Engineer: The target is the ascorbate-specific PTS system EIIA component from Mycoplasmatota: MKLFNTQMLEWIDEKIDWKEAIHKGVELLVNNNKATFELEEKILEVTKEFGAYYVLEKGIALVHAPAGSHCLEAATSTLILKDEIVFNNQPEKMAKIIITLSAPDNISHFDFIKEFGDYFMNQDFKQKVLNIKSLHEFIELISNYEVK

The starting minibinder is: MKTIKETIKILREAAEDTGNSFLAFNLKQIEKMEKKGAPKEEIEDALETLIYFLEVFSDNAKEYIEELKQ

Here is the predicted structure of the unmutated complex.
């Protein structure tokens, strides 16, 4: 299973706040019939309880909610922002690469978490992805880094 | 020897106490799986995934430290 889907990538030049980023990541999934907008509601609900738990390292977020019927198919969307944004008013929770996860069940939920770890085990990939200058560069980068 | 149920609870509480919200959230998902009767293998696989994820971050930190020494 590939973590990244080239059909659901978006480069964002304008400044947006973290709720707009959550919405846009989910909107890509909804527009491609992978999830419903209930996924967005679940993410925001859990953010109130746990904070921005999905911002894992500075620069990178794996936005996810409990697995469930708000997710129709296992898939991800990816937003690439020009600049890092702060999530949930938590200054340490900053990201510019925002992956949003649709997981119908717990198996797919944890499989995607594992695949995310596979990419970010590679320090060369992590440094390159945080410094890309265009969507074309992002697509080229991910084509060179296959999950084993 | 602790049971799998006891182990999940201890890990979740430790994650909460140390402010690791990613672990706290995902250990809560695993706890729900256990309470709903998920197969032991599914629970073990999910726990191993979280351990693997932690190992990835630990290996990254070691590499950053080694780079600073160069």
């Amino acid at each position: 299973m590939k973590l990244f889907n080239t059909q659901m990538l978006e480069w964002i030049d304008e400044k947006i706040d973290w709720k707009e980023a959550i919405h846009k990541g989910v909107e890509l999934l909804v527009n491609n019939n992978k999830a419903t907008f209930e996924l967005e509601e679940k993410i925001l609900e859990v953010t109130k309880e746990f904070g921005a738990y999905y911002v894992l390292e500075k620069g990178i977020a794996l936005v996810h909610a409990p697995a469930g019927s708000h997710c129709l198919e296992a898939a991800t969307s990816t937003l690439i922002l020009k600049d890092e944004i702060v999530f949930n008013n938590q200054p340490e929770k900053m990201a510019k690469i925002i992956i949003t996860l649709s997981a119908p069940d717990n198996i797919s939920h944890f499989d995607f978490i594992k695949e995310f770890g596979d990419y970010f085990m590679n320090q060369d990939f992590k440094q390159k992805v945080l410094n890309i200058k265009s969507l074309h560069e992002f697509i080229e980068l991910i084509s060179n880094y296959e999950v084993k | 020897m602790k049971t799998i149920k006891e182990t999940i609870k201890i890990l979740r509480e430790a994650a909460e106490d140390t402010g690791n919200s990613f672990l706290a959230f995902n250990l809560k998902q695993i706890e729900k799986m256990e309470k709903k009767g998920a197969p032991k293998e599914e629970i073990e696989d999910a726990l191993e995934t979280l351990i693997y994820f932690l190992e990835v971050f630990s290996d990254n930190a070691k590499e950053y430290i080694e780079e600073l020494k160069q």

Analyst: Every structure and every effect on binding here is computed rather than measured.

Engineer: Gain, loss or no change from the binder mutations F25Y+N60F?

Analyst: A predicted loss, so the starting design remains the parent, the one we build on. Binder Tyr25 keeps the old ring's contacts, including target Phe50, Tyr53 and His64. Binder Phe60 trades hydrogen bonds to target Gln123 and the Phe120 backbone for contact with Lys58 and Lys126. Either mutation could be responsible.

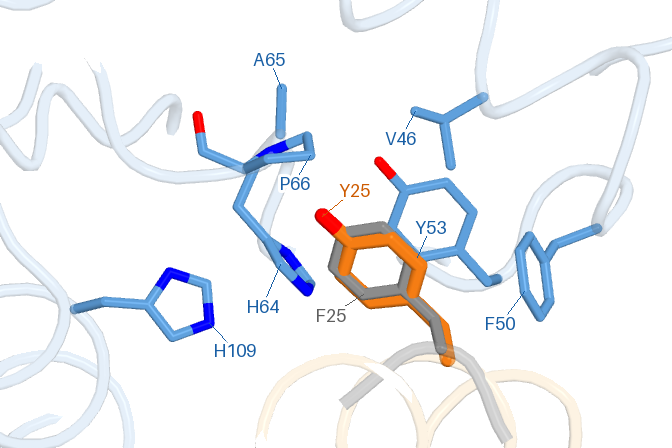
F25Y, with the old side chain gray, the new one orange, and target residues including Phe50, Tyr53 and His64 blue. Each close-up shows one of several predicted models, with close polar atoms joined by dashes; the discussion ignores those that don't recur across predictions.

Engineer: Does K28R+Q29R leave binding unchanged?

Analyst: No, predicted binding falls sharply. In the parent's second helix, Lys28 forms a salt bridge with target Glu49, and Gln29 touches target Pro66. The variant cannot be placed reliably, so its contacts offer no explanation.

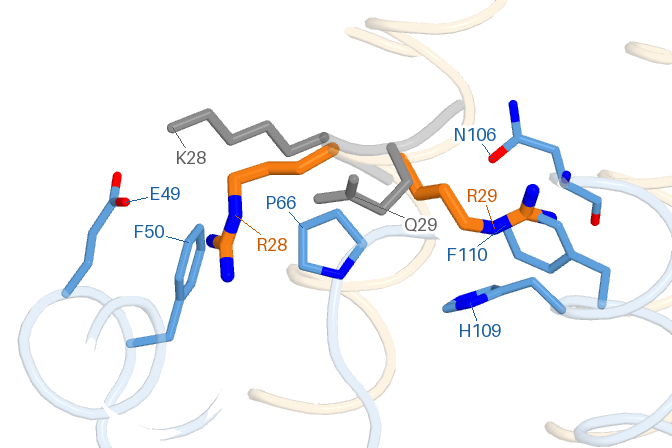
K28R+Q29R laid onto the parent's pose, near target Glu49, Phe50 and Pro66.

Engineer: I'm curious whether F22R holds the target more firmly than the parent does.

Analyst: No, far less firmly in the prediction. Binder Phe22 rests against target Leu56 and His64. Burying a charge there is probably costly, though the variant's pose is too uncertain to tell.

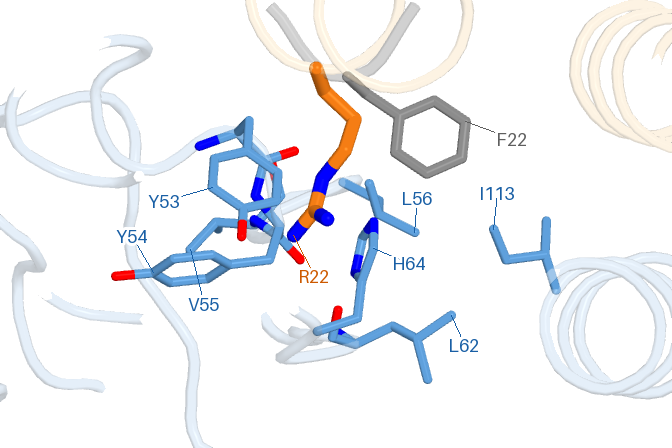
F22R laid onto the parent's pose, near target Leu56, His64 and Ile113.

Engineer: Gain, loss or no change from T49V?

Analyst: A predicted gain, and this becomes the parent. Like threonine, the valine in the binder's third helix meets target Phe110, Ile113 and Lys114. Swapping a hydroxyl for a methyl preserves the shape and probably suits this largely nonpolar patch better.

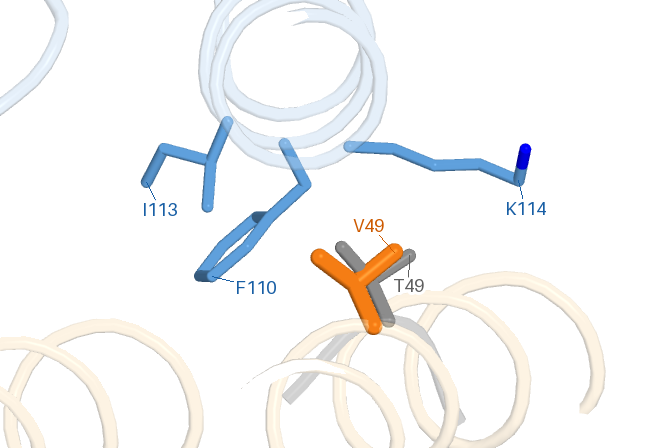
T49V beside target Phe110, Ile113 and Lys114.

Engineer: Does V49Q leave binding unchanged?

Analyst: No, modelled binding drops steeply. Binder Gln49 gains a hydrogen bond to target Asp111 but loses Ile113. The new bond apparently cannot compensate for putting a longer, polar side chain here.

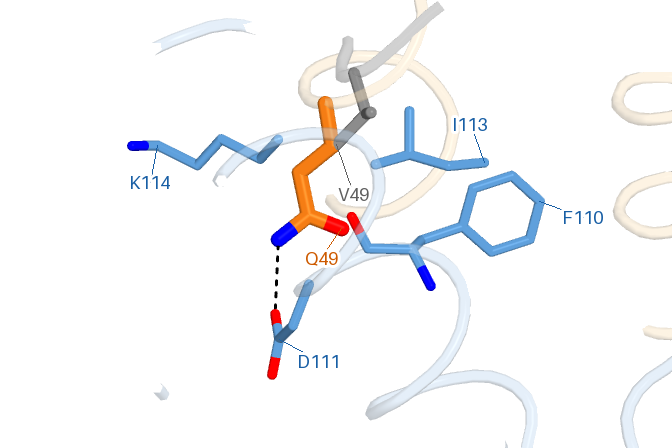
V49Q with target Phe110, Asp111, Ile113 and Lys114.

Engineer: Is the target bound more firmly with D45Y?

Analyst: Yes, more firmly by prediction, and the mutation is carried forward. Binder Asp45 has no stable partner, whereas tyrosine lies against target Asp111 and hydrogen-bonds to it. Removing a negative charge near that aspartate may also help.

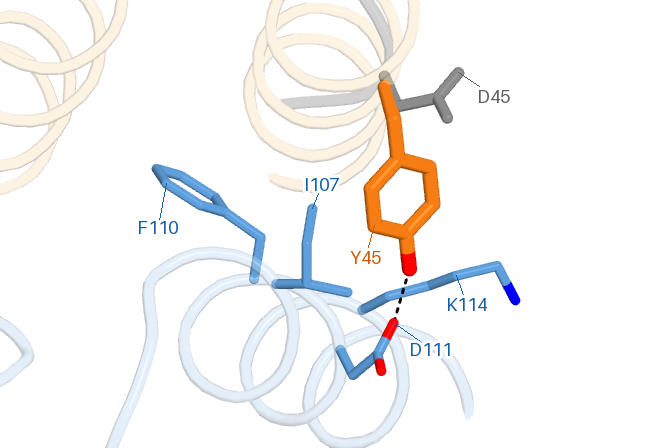
D45Y near target Phe110, Asp111 and Lys114.

Engineer: Gain, loss or no change from E42D+A46L?

Analyst: A computed loss. Binder Asp42 still touches target Ile107, while binder Leu46 reaches beyond target Phe110 to Asn106 and Ile107. The added contacts don't explain the decline, and this round cannot separate the mutations.

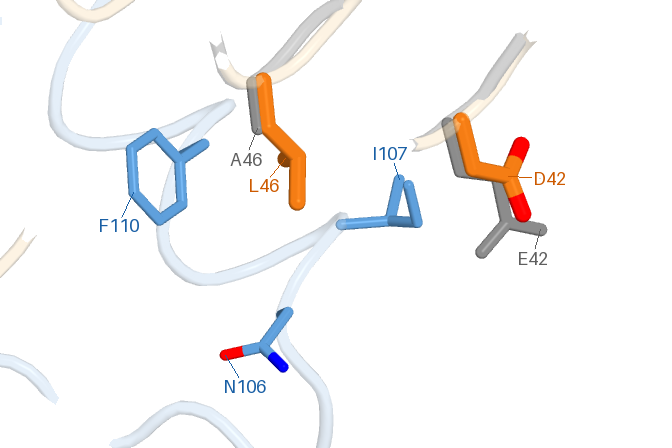
E42D+A46L beside target Asn106, Ile107 and Phe110.

Engineer: Does S21N+Y52Q leave binding unchanged?

Analyst: No, predicted binding goes down. Binder Asn21 adds a hydrogen bond to the backbone of target Phe50. Binder Tyr52 covers target Lys114, Gly117, Asp118 and Met121, a surface glutamine only grazes. Losing the ring is a plausible cause, though not isolated.

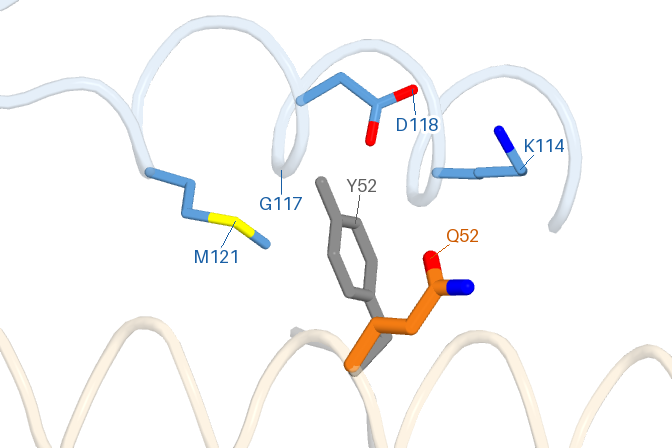
Y52Q with target Lys114, Gly117, Asp118 and Met121.

Engineer: Would Y52F give a firmer hold than the parent?

Analyst: No, the expected hold is about the same, so the parent stays. Phenylalanine covers the same surface without the hydrogen bond to target Asp118, suggesting the ring matters more than its hydroxyl.

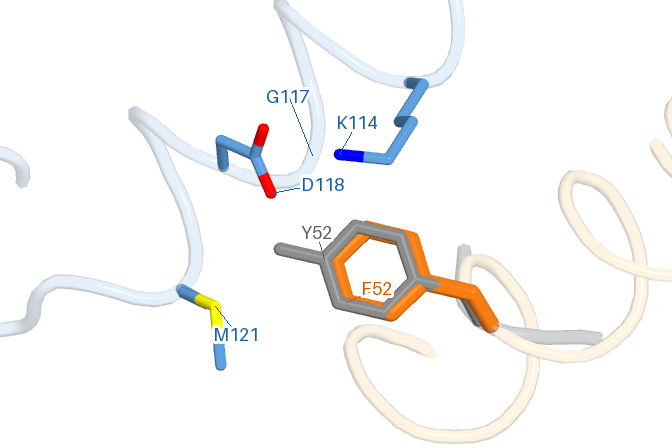
Y52F with target Lys114, Gly117, Asp118 and Met121.

Engineer: Gain, loss or no change from F53M+V56L?

Analyst: A predicted gain, and both mutations enter the parent. Binder Met53 keeps target Ile113 and Phe116, gives up target Leu56 and adds Gly117. The binder's own Leu56 retains target Met121 and also reaches Gly117. Flexible nonpolar chains may fit well over glycine, which leaves room on a helix surface, but the credit belongs to the pair.

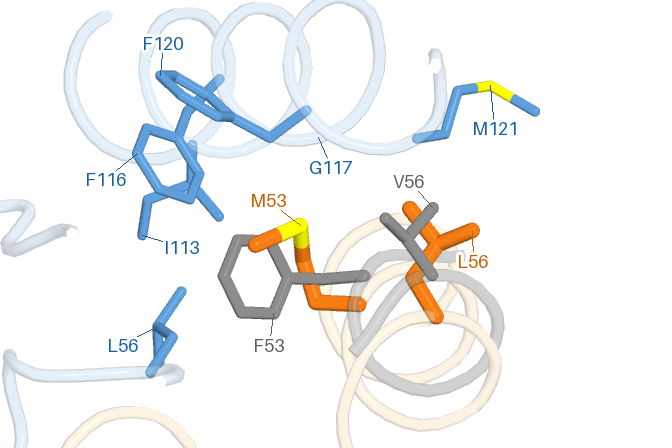
F53M+V56L against target Ile113, Phe116, Gly117 and Met121.

Engineer: Does S21N alone leave binding unchanged?

Analyst: Yes, essentially unchanged in the model, and it is not kept. Binder Asn21 stays against target Tyr53 and again bonds to the Phe50 backbone. That points to Y52Q as the likelier cause of the earlier paired loss, although the parent has since changed.

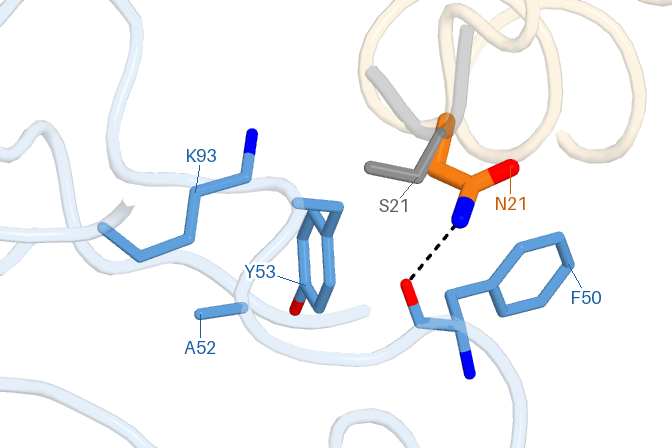
S21N near target Phe50, Ala52 and Tyr53.

Engineer: I'd appreciate your insight on whether N26D+V49I binds more firmly.

Analyst: No, about as firmly by prediction, so neither is adopted. Binder Asp26 preserves the hydrogen bonds to target His64 and His109 but loses Phe110. Binder Ile49 matches valine's contacts, consistent with a site that accepts compact, branched nonpolar residues.

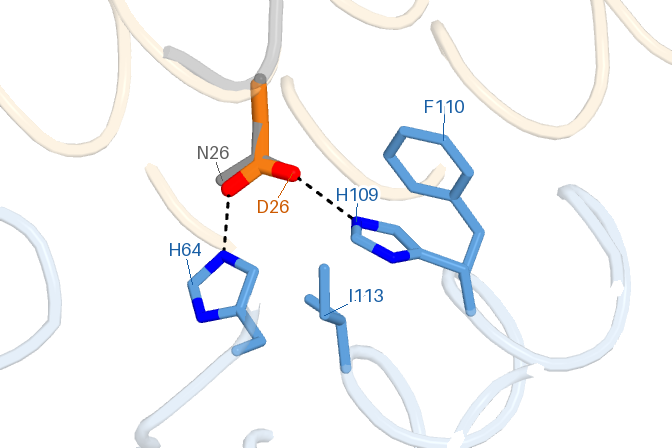
N26D beside target His64, His109 and Phe110.

Engineer: Gain, loss or no change from V49W?

Analyst: A large predicted loss. Binder Trp49 keeps target Phe110 and Ile113 but loses Lys114. Nearby, binder Asn26 loses its bond to target His109, and binder Ile30 leaves target Phe110. The bulky ring probably wedges this region apart.

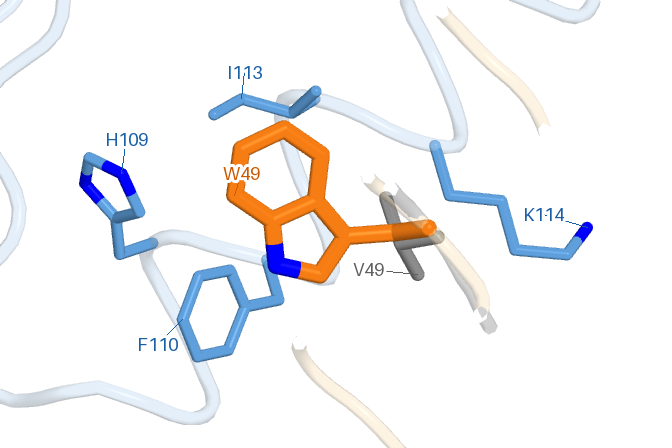
V49W among target His109, Phe110, Ile113 and Lys114.

Engineer: Does K28Q leave binding unchanged?

Analyst: Yes, computed binding is about the same, and the parent stands. Binder Gln28 still leans on target Phe50 without the salt bridge to Glu49, so that charge pair seems to contribute little.

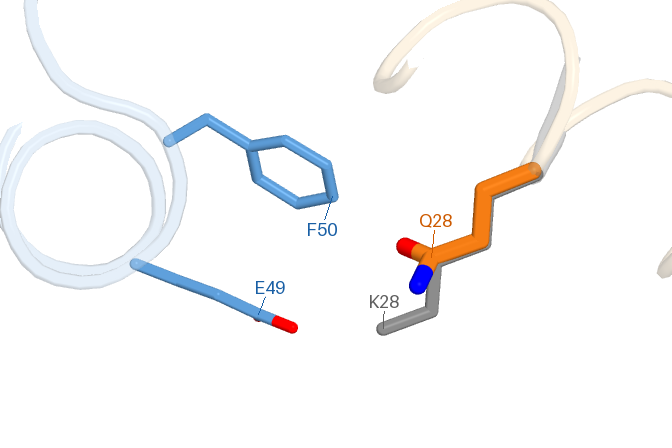
K28Q beside target Glu49 and Phe50.

Engineer: Does A24E+A46G hold the target more firmly?

Analyst: No, less firmly in the prediction. Binder Glu24 still meets target Phe50, while binder Gly46 scarcely reaches target Phe110. Glycine removes a methyl and tends to destabilize helices, but the new charge beside an aromatic ring could also be at fault.

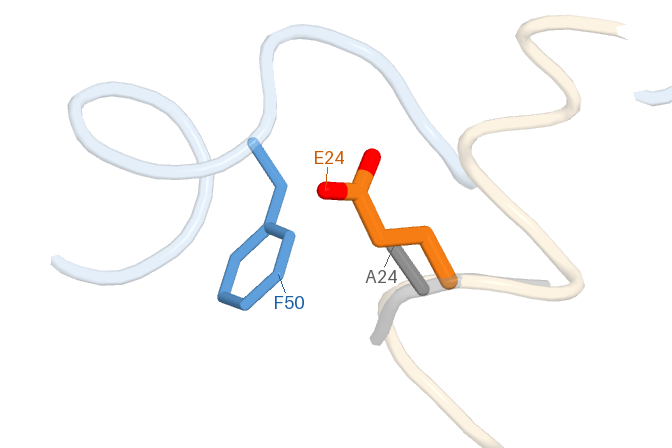
A24E beside target Phe50.

Engineer: Gain, loss or no change from N26T?

Analyst: No real change is predicted, so asparagine stays. Binder Thr26 touches target Phe110 but drops the hydrogen bonds to His64 and His109, which therefore look dispensable.

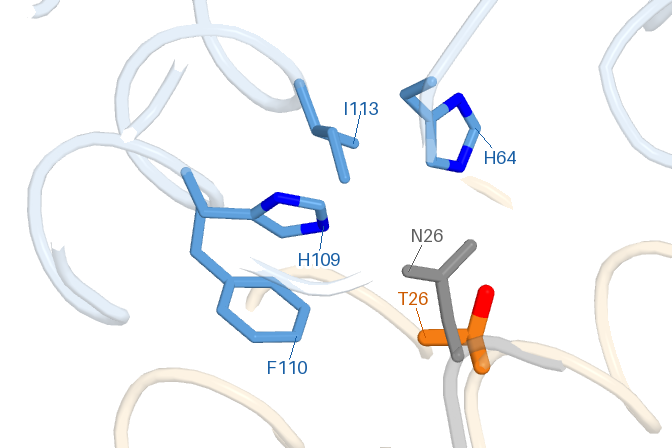
N26T near target His64, His109 and Phe110.

Engineer: Does E41K+Y45D leave binding unchanged?

Analyst: No, modelled binding goes down. Binder position 41 has no lasting target contact with either residue. Returning position 45 to aspartate removes the tyrosine's contacts with target Phe110 and Asp111, hydrogen bond included. Given the earlier gain from D45Y, that reversal is the likely cause.

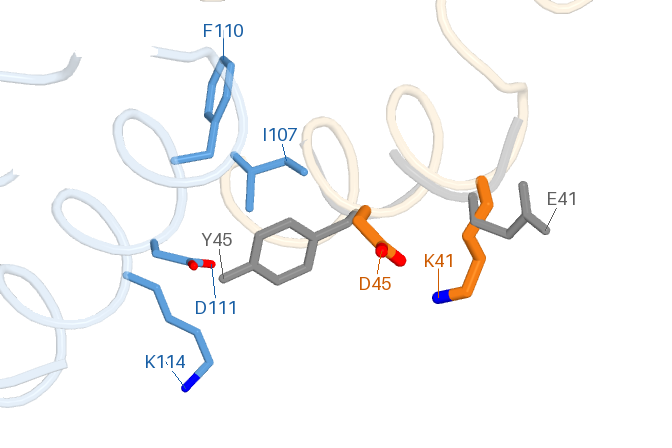
E41K+Y45D with target Ile107, Phe110 and Asp111.

Engineer: I'm curious whether E42R+Y45L gives a firmer grip.

Analyst: No, the predicted grip is weaker. Binder Arg42 maintains contact with target Ile107, but binder Leu45 finds no steady partner. Being nonpolar seems insufficient to replace tyrosine there, though the arginine may share the blame.

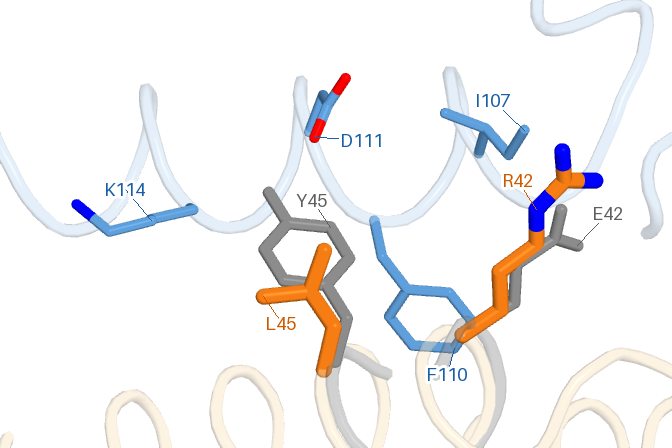
E42R+Y45L with target Ile107, Phe110 and Asp111.

Engineer: Gain, loss or no change from Y52F on the current parent?

Analyst: No appreciable change in the prediction, so tyrosine remains. Binder Phe52 keeps target Gly117 and gains Met121, while losing Lys114 and the hydrogen bond to Asp118. Again the hydroxyl appears optional.

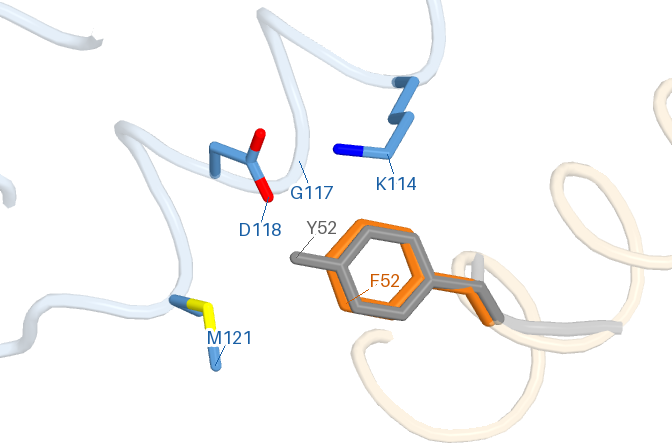
Y52F beside target Lys114, Gly117, Asp118 and Met121.

Engineer: Which design comes out best overall?

Analyst: The one carrying D45Y+T49V+F53M+V56L, all in the third helix. It is predicted to bind far better than the start, with a confidently modelled interface: MKTIKETIKILREAAEDTGNSFLAFNLKQIEKMEKKGAPKEEIEYALEVLIYMLELFSDNAKEYIEELKQ

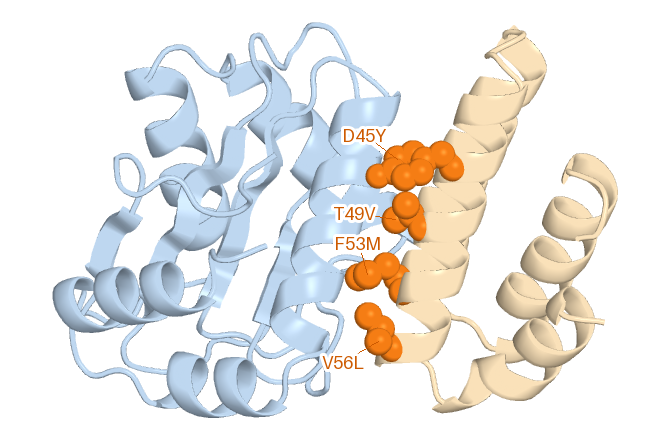
The whole final complex, with the target pale blue, the binder pale orange and side chains that differ from the start as orange spheres.

Engineer: What does this target want from a binder?

Analyst: The predictions favor close, mostly nonpolar packing along the target helix from Phe110 to Met121. On the binder, that means a compact, branched nonpolar residue at 49, tyrosine at 45 reaching target Asp111, an aromatic ring at 52, and Met53 together with Leu56. In the binder's second helix, they favor keeping Phe22 against target Leu56, His64 and Ile113. Binder Phe25 also makes broad contact around target Phe50 and Tyr53, though no round tests it alone.

They disfavor glutamine or tryptophan at binder position 49, arginine at 22, and arginines at 28 and 29 together. Alanine looks safest at 46, although both replacements come with another mutation. Polar bonds from binder positions 21, 26, 28 and 52 can come or go with little predicted effect, so side-chain fit appears to deserve attention first.